Engineer: The target is a PAS domain-containing protein from Alphaproteobacteria, with this sequence: MSRRYHQSAAMEQVMHQIVKSFHDYWTSLKGEGDVPLFLDFNIAEVPTEAVPYLSLIQVEENPRRFKYRLAGTSIAAAYSEDISGKYLDELDMGGNQKRYLEDFNRVVDSRTTNNRQESYTLEDGTRYSFEGWLFPFVGLEGKVSRIVILAVDSYNRPTSAVPCFLSSLSK

The binder is an antibody Fv, numbered sequentially along each chain, and starts as: VH: QITLKESGPTLVKPTQTLTLTCTVSGFSLTDRNVHWIRQPPGKALEWLGVITLLDIKYYNAAFMSRLTITKDNSKNQVVLTMNNMDPVDTATYYCARDRYGRNFFEYWGQGTLVTVSS VL: DIQMTQSPSSLSASVGDRVTITCKASQDILDELAWYQQKPGKAPKLLIYDASTLQTGVPDRFSGSGYGTDFTFTISSLQPEDIATYFCQQTIRLPLTFGQGTKLEIK

Structure prediction before any mutation:
């Protein structure tokens, strides 16, 4: 029997439940509309299992830029202070910066979520799985002003849960 | 140059209706939200409400029953109307502009003191 | 509503002193906190937003820190022109709410 195979499937179930729990929360804030107000976002109401994997992006306009901010105390503890307050266009994304910024622009312009799911078998035979989501929120002006990043992987380690979930895929 | 300026009466009798006008310059009311905030003498600021670039209004529940905010984009004016004034409503009234996508205020009017007394 | 509680309510310090003011939110507000300076008879002036980011044109002797519910505002070396009332504001939820202020005086 594949004991490693069984544990990998269990971890993927945990990843799916974490994503589902936050996606359900986001959907509940949206209701019958298309994008929730950030003013309705309450960290105390976020499913506890999802909190460690959240990051907050501030959308700026004129010019359009994406500023990394902290969300939740476990996310803050996972990242060094030198990344807080940094713009995504200033981060080393391992050559994937253009693709990742295109995803953020798409979320802002389309007012829809974005997701990527990846799986690899590493050299030692270990299965690596990743699920990343971008969840838009609007400000009082009715335009996307915040994006919540939810990024979870099979390592399930908040301390290395990527400041930009997309950059970990280039390893 | 971005400016906001409050105008209207400085003395109002109890039960009367207060009307204040915020005249803005250097930006369009179709591009930014404008808030009303007041400060009773020696006390904390109190947020009253906002009218957004899309004419959506949000009011502090404590004042909602007697508060109306309107605007005229072509005149660059935002108008606060507050019914049934009481001496406890004596305060300096400010209009302020938030930063796009944010809820803090980088531009404030000079404020106007409104005294409510017999 | 989210209550913002400042400490102390007043403070006296000498020129050159390090001044520290705290602000506590009644619930988690992430880093959604601004600090203002207000001089008598004047409108508030924005100093800091997002808990720690200096507004353009604000001297770097002013700083802020904190996350969640506990926030700190610091003047590293007090100057005579810093006599004012300082207050915080949470920016995350309506109604927007403000701390009651800390009156700063020079000895």
């Amino acid at each position: 029997m594949s004991r490693r195979y069984h544990q990998s499937a269990a971890m993927e179930q945990v990843m799916h439940q974490i994503v589902k729990s936050f996606h359900d929360y986001w959907t509940s804030l949206k209701g019958e509309g298309d994008v929730p107000l950030f003013l309705d976002f309450n960290i105390a109401e976020v499913p506890t299992e999802a909190v460690p994997y959240l990051s907050l992006i501030q959308v700026e306009e004129n010019p359009r830029r994406f500023k990394y901010r902290l969300a939740g105390t476990s996310i803050a503890a996972a990242y060094s202070e030198d990344i807080s307050g940094k713009y995504l266009d200033e981060l080393d994304m391992g050559g994937n910066q253009k693709r990742y910024l295109e995803d953020f622009n798409r979320v802002v312009d389309s007012r829809t979520t974005n997701n990527r799911q990846e799986s690899y078998t590493l050299e030692d035979g270990t299965r690596y799985s990743f699920e990343g989501w971008l969840f838009p929120f609007v400000g009082l002006e009715g335009k996307v002003s915040r994006i919540v990043i939810l990024a979870v992987d099979s390592y399930n380690r908040p301390t290395s849960a990527v400041p930009c979930f997309l950059s970990s895929l280039s390893k | 140059q971005i400016t906001l300026k409050e105008s209207g009466p400085t003395l109002v009798k109890p039960t009367q209706t207060l009307t204040l006008t915020c005249t803005v310059s250097g930006f369009s009311l179709t591009d930014r939200n404008v808030h009303w905030i007041r400060q009773p003498p020696g006390k904390a600021l109190e947020w009253l409400g906002v009218i957004t670039l899309l004419d959506i209004k949000y009011y502090n529940a404590a004042f909602m029953s007697r508060l109306t905010i309107t605007k005229d984009n072509s005149k660059n004016q935002v108008v606060l109307t507050m019914n049934n004034m009481d001496p406890v409503d004596t305060a300096t009234y400010y209009c302020a502009r938030d930063r796009y996508g944010r809820n803090f205020f980088e531009y404030w009017g000079q404020g106007t003191l409104v005294t409510v007394s017999s | 509503d989210i209550q913002m509680t400042q400490s102390p309510s007043s403070l006296s310090a000498s020129v050159g002193d390090r001044v520290t003011i705290t602000c506590k939110a009644s619930q988690d507000i992430l880093d959604e906190l601004a600090w203002y300076q207000q001089k008598p008879g004047k409108a508030p002036k924005l100093l800091i937003y997002d808990a720690s980011t200096l507004q353009t044109g604000v001297p770097d002797r002013f700083s802020g820190s904190g996350y969640g519910t506990d926030f700190t505002f610091t003047i590293s070396s007090l100057q005579p022109e810093d006599i004012a009332t300082y207050f915080c504001q949470q920016t995350i939820r309506l109604p927007l709410t403000f701390g009651q202020g800390t009156k700063l005086e020079i000895k």

Where does it sit?

Analyst: Its site includes the target's hydrophobic L39, I43 and L140, basic R69, K143 and R146, and acidic E141. All structures and binding changes here are computed, not measured. Each variant is compared with the best design so far, the reference.

Engineer: Does R to E at VH position 102 weaken or strengthen the grip?

Analyst: It strengthens the predicted grip greatly. This CDR-H3 arginine sits close to the target's R69 and R146, positive against positive. Glutamate keeps the hydrogen bond to target Q58 and forms a salt bridge with R146, so repulsion probably gives way to attraction. This variant becomes the reference.

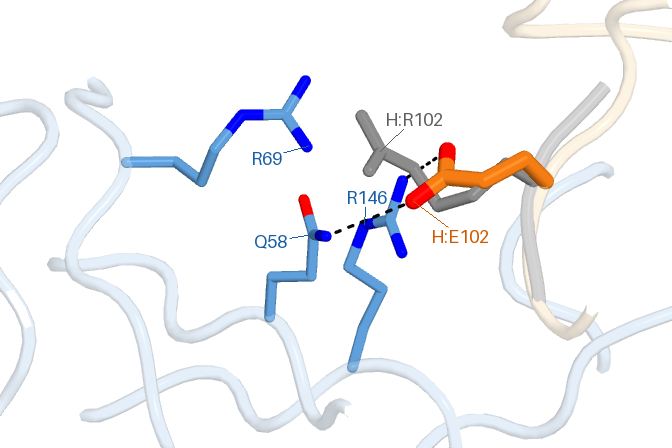
R to E at VH position 102, old side chain gray and new orange, with target Q58, R69 and R146 in blue. Dashes in these pictures mark polar contacts in a single prediction; the text goes by what most predictions agree on, which may be fewer bonds.

Engineer: True or false: combining T to M at VH position 52, Y to W at VH 58 and I to Y at VL 92 loosens binding.

Analyst: True, predicted binding is far weaker. In the reference, VH T52 and Y58 rest against target L140, while VL I92 grazes target F38 and L39. The larger replacements may crowd the interface, but the variant cannot be placed reliably, and no single mutation can be blamed.

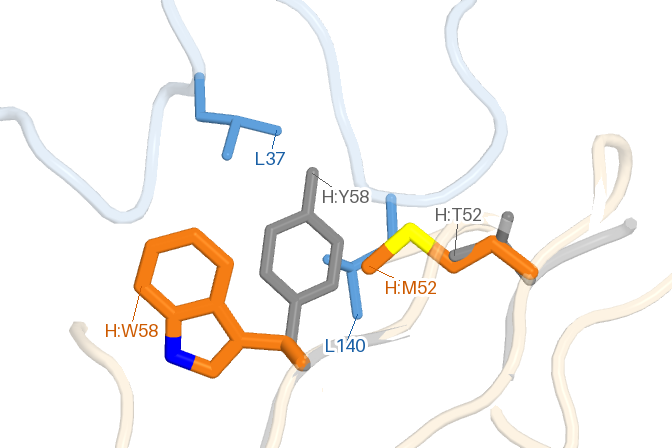
Y to W at VH 58 and T to M at VH 52, overlaid on the reference pose, with target L37 and L140.

Engineer: Does D to R at VL position 28 improve affinity?

Analyst: No, predicted affinity drops. The CDR-L1 aspartate lies against target I43, which arginine hardly reaches. The shorter side chain seems to fit this spot better.

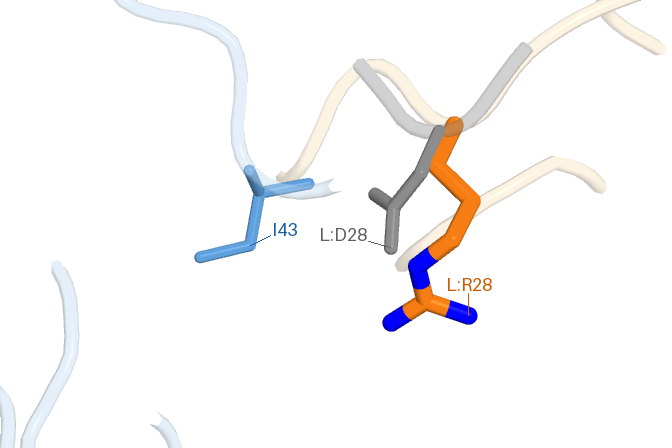
D to R at VL position 28, with target I43.

Engineer: What happens to the grip with H to I at VH position 35, L to H at VH 54 and R to H at VL 93?

Analyst: It is predicted to weaken sharply. Beforehand, VH H35 and L54 only brush the target loop from L140 to G142, and VL R93 leans on target N42. The variant's placement is too uncertain for contacts to explain the loss.

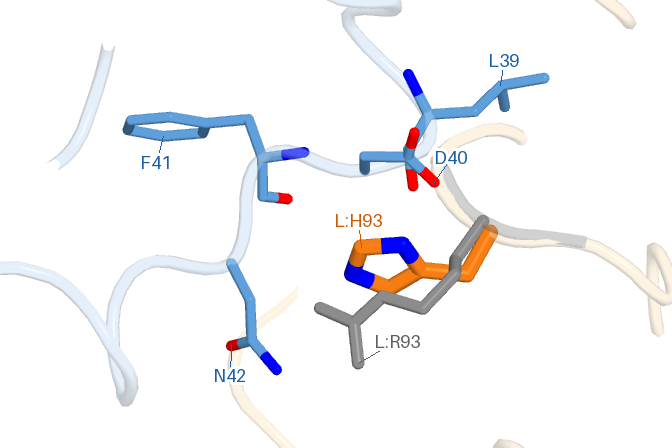
R to H at VL position 93, with target L39, F41 and N42.

Engineer: True or false: the variant with L to I at VL position 30 binds less tightly.

Analyst: True, as modelled. Isoleucine keeps this CDR-L1 contact with target I43 and adds F41. However, VH Y58 leaves target L37, and VL Y67 loses a hydrogen bond to the target's L70 backbone. Branching nearer the backbone may shift how the binder sits.

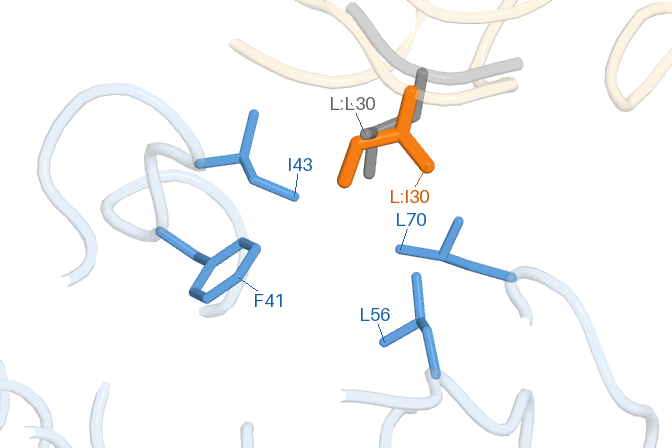
L to I at VL position 30, with target F41, I43 and L70.

Engineer: Is affinity improved by T to M at VH position 52, E to S at VH 102 and D to F at VL 28?

Analyst: No, computed affinity falls steeply, and no dependable bound arrangement emerges. Serine cannot keep the salt bridge to target R146, and the other mutations alter residues touching target L140 and I43. Any of them could contribute.

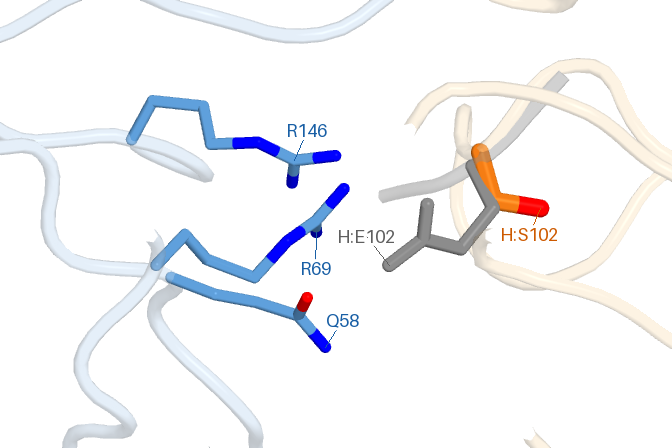
E to S at VH position 102, overlaid on the reference pose, with target Q58, R69 and R146.

Engineer: Does E to G at VL position 32 weaken or strengthen the grip?

Analyst: Neither, the predicted grip is essentially unchanged. This CDR-L1 glutamate forms salt bridges with target R69 and R146, whereas glycine makes no lasting contact. Perhaps the binder's other acidic residues already satisfy those arginines. The reference keeps glutamate.

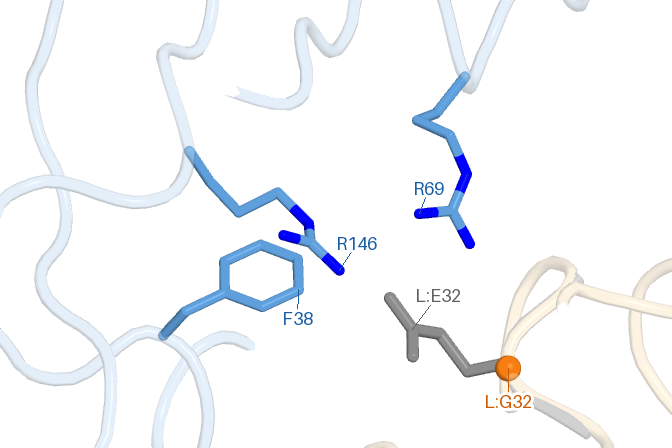
E to G at VL position 32, with target F38, R69 and R146.

Engineer: True or false: N to R at VH position 33 makes binding less tight.

Analyst: True, it is expected to bind less tightly. The CDR-H1 asparagine skims target L140 and E141. Arginine presses against them and forms a salt bridge with E141, but VH Y100 and G101 lose their hold on that glutamate. The new bridge apparently displaces more than it supplies.

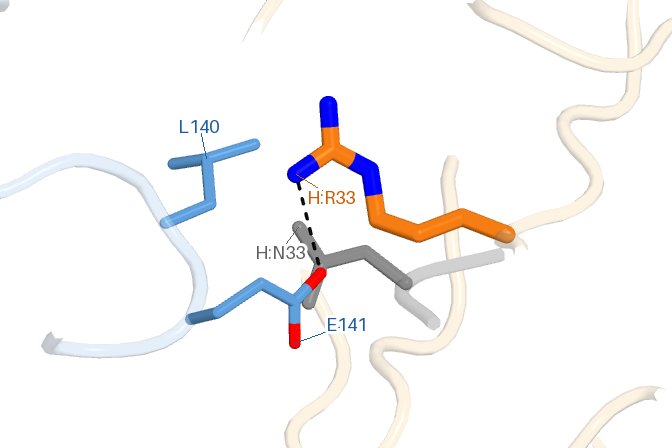
N to R at VH position 33, with target L140 and E141.

Engineer: Does affinity improve with L to V at VH position 53, Y to E at VH 100 and I to V at VL 29?

Analyst: Yes, predicted affinity improves, and all three mutations enter the reference. VH E100 gives up the tyrosine's contact with target E61 and gains a salt bridge to K143, though it sits near the like-charged E141. VH 53 still touches target E141, and VL 29 has no stable target contact either way. The gain cannot be assigned to one mutation.

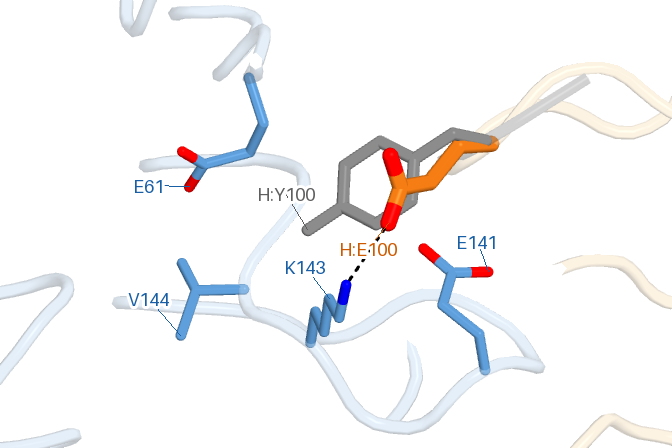
Y to E at VH position 100, with target E61, E141 and K143.

Engineer: Is the grip weaker or stronger with V to Y at VH position 53?

Analyst: Weaker, in the prediction. Either CDR-H2 side chain meets target E141, but with tyrosine, VH G101 loses its backbone hydrogen bond to target R146. The ring may nudge the binder aside, at a cost that a new bond from VL R93 to target L39 does not repay.

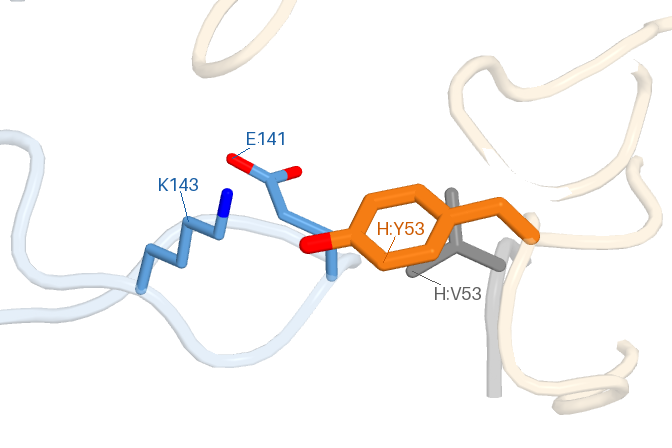
V to Y at VH position 53, with target E141 and K143.

Engineer: True or false: T to Q at VH position 52 loosens binding.

Analyst: True, modelled binding is much looser. The compact CDR-H2 threonine nestles against target L140. Glutamine may be too long for that space, although there is no trustworthy structure of the variant to show it.

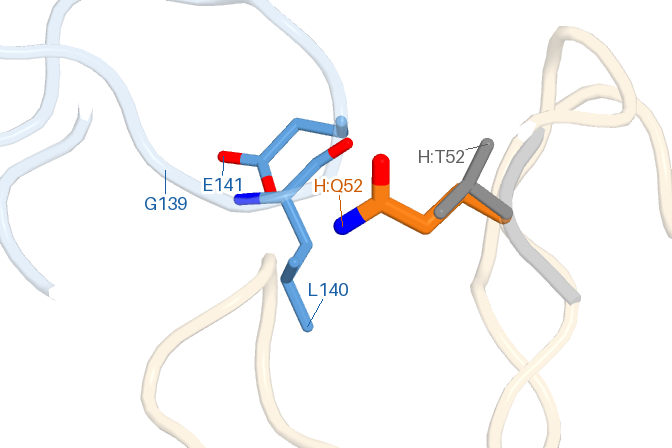
T to Q at VH position 52, overlaid on the reference pose, with target G139, L140 and E141.

Engineer: Does E to V at VL position 32 improve affinity?

Analyst: No, computed affinity drops, despite new contacts elsewhere. Valine loses the salt bridges to target R69 and R146 and only grazes F38. Since glycine loses them without penalty, the likelier problem is a branched, nonpolar group beside charged residues.

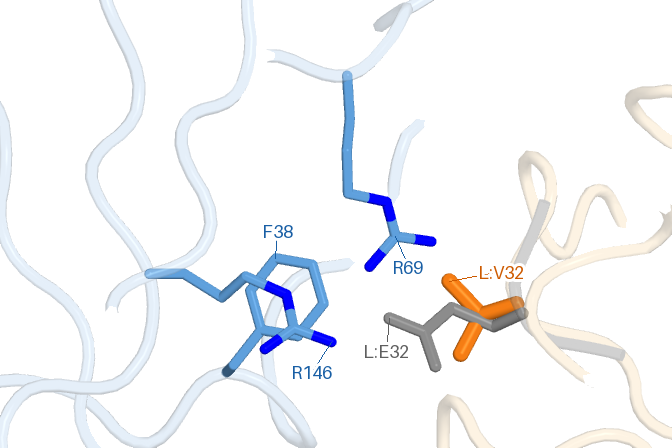
E to V at VL position 32, with target F38, R69 and R146.

Engineer: Does N to T at VH position 103 weaken or strengthen the grip?

Analyst: It strengthens the modelled grip, and the mutation is carried forward. The CDR-H3 asparagine scarcely meets target L39 and L140. Threonine settles against L39, and VH V50 now meets L140. Its methyl group plausibly suits this hydrophobic patch, outweighing the lost hydrogen bond between VH E102 and target Q58.

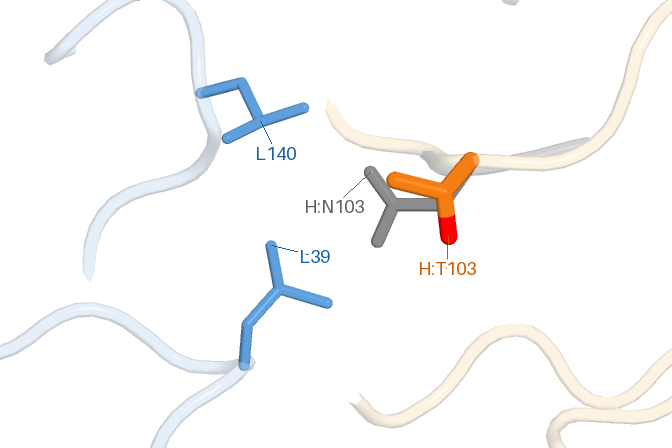
N to T at VH position 103, with target L39 and L140.

Engineer: True or false: binding is less tight with R to L at VH position 99, G to Y at VH 101 and I to L at VL 92.

Analyst: True, by a wide predicted margin. VH Y101 spreads across target E61, E141, K143 and S145, but lacks glycine's backbone hydrogen bond to R146. VH L99 loses a faint contact with target E141, while VL L92 lies against target F38. Added bulk may distort CDR-H3, though the mutations' effects cannot be separated.

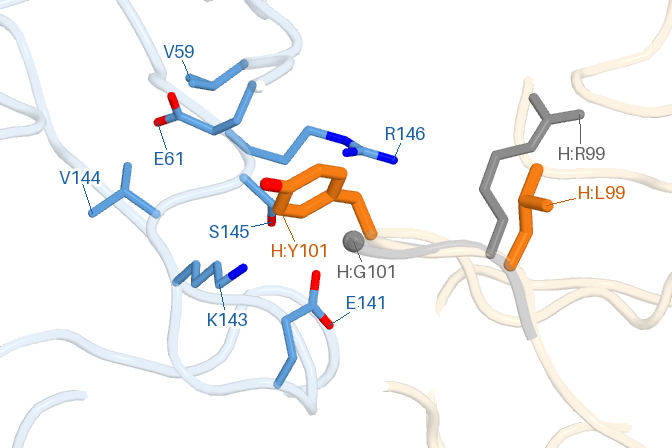
G to Y at VH 101 and R to L at VH 99, with target E61, E141, K143 and R146.

Engineer: Do G to L at VH position 101, Q to L at VL 27 and R to W at VL 93 together improve affinity?

Analyst: No, expected affinity is far lower. In the reference, the VH G101 backbone bonds to target E141 and R146, VL R93 bonds to the target's F41 backbone, and VL Q27 brushes target N42. Bulky hydrophobic groups may disrupt these polar contacts, but the variant's position is unresolved.

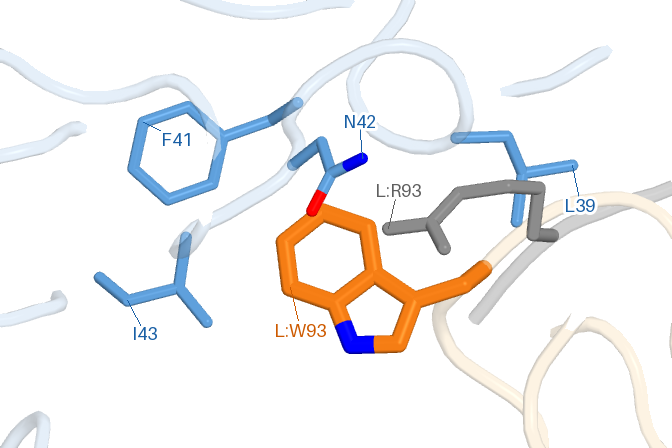
R to W at VL position 93, with target L39, F41 and N42.

Engineer: How does the grip respond to T to M at VH position 52, L to K at VH 54 and T to Y at VH 103?

Analyst: The predicted grip weakens greatly. VH Y103 keeps target L39 and adds hydrogen bonds to L140 and E141. VH M52 extends from L140 to E141, and VH 54 stays peripheral. Meanwhile, VH V50 and V53 lose contact with that target loop, and VH G101 loses its bond to target R146. Together, the larger residues may wedge the surfaces apart.

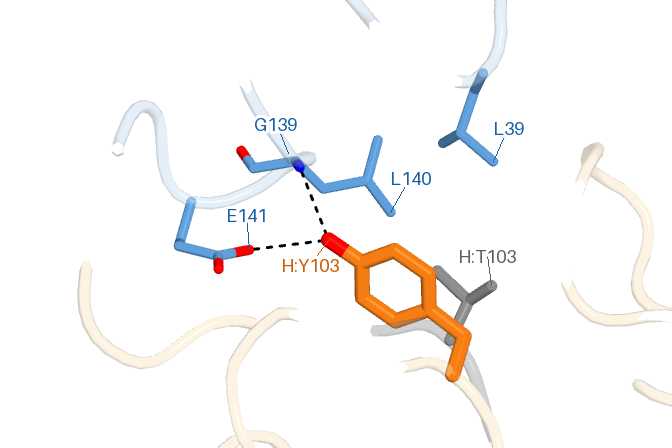
T to Y at VH position 103, with target L39, L140 and E141.

Engineer: True or false: E to Y at VH position 100 makes binding less tight.

Analyst: False, predicted binding is roughly equal, so glutamate stays. Tyrosine trades the salt bridge with target K143 for packing across E61, E141 and K143, and VH E102 regains its bond to target Q58. This hints that the earlier gain involving E100 owes more to one or both accompanying valines.

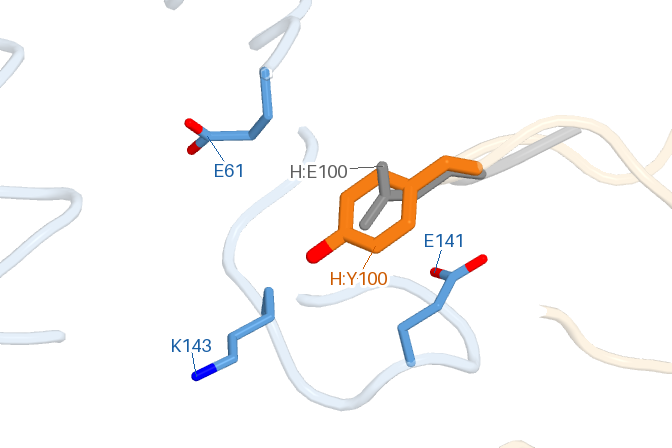
E to Y at VH position 100, with target E61, E141 and K143.

Engineer: Which design ranks best overall?

Analyst: The one carrying VH V53, E100, E102 and T103 with VL V29. It is predicted to bind far better than the start, with a confidently modelled interface. Its sequence is: VH: QITLKESGPTLVKPTQTLTLTCTVSGFSLTDRNVHWIRQPPGKALEWLGVITVLDIKYYNAAFMSRLTITKDNSKNQVVLTMNNMDPVDTATYYCARDREGETFFEYWGQGTLVTVSS VL: DIQMTQSPSSLSASVGDRVTITCKASQDVLDELAWYQQKPGKAPKLLIYDASTLQTGVPDRFSGSGYGTDFTFTISSLQPEDIATYFCQQTIRLPLTFGQGTKLEIK

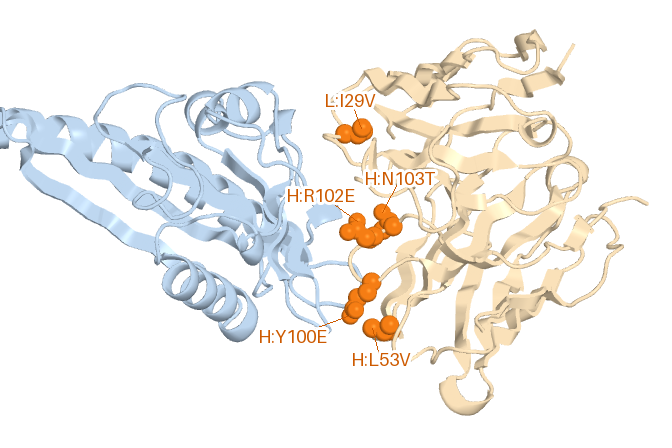
The whole final complex, target pale blue and binder pale orange, with side chains that differ from the start as orange spheres.

Engineer: What does this target want from a binder?

Analyst: The predictions favor acidic residues facing target R69 and R146, most clearly glutamate at VH 102, alongside VL D31 and D50. Around target L39 and L140, they favor compact threonines at VH 52 and 103. They also favor keeping VL D28 and L30 against target I43, and VH N33 and V53 beside target E141. VH G101 and VL R93 supply hydrogen bonds that appear worth preserving, though that evidence comes from combined mutations.

VH 100 accepts glutamate or tyrosine, and VL 32 accepts glutamate or glycine but fares worse with valine. The predictions argue against positive charge at VH 102 and extra bulk at VH 33, 52 or 53, where a larger side chain can cost contacts elsewhere.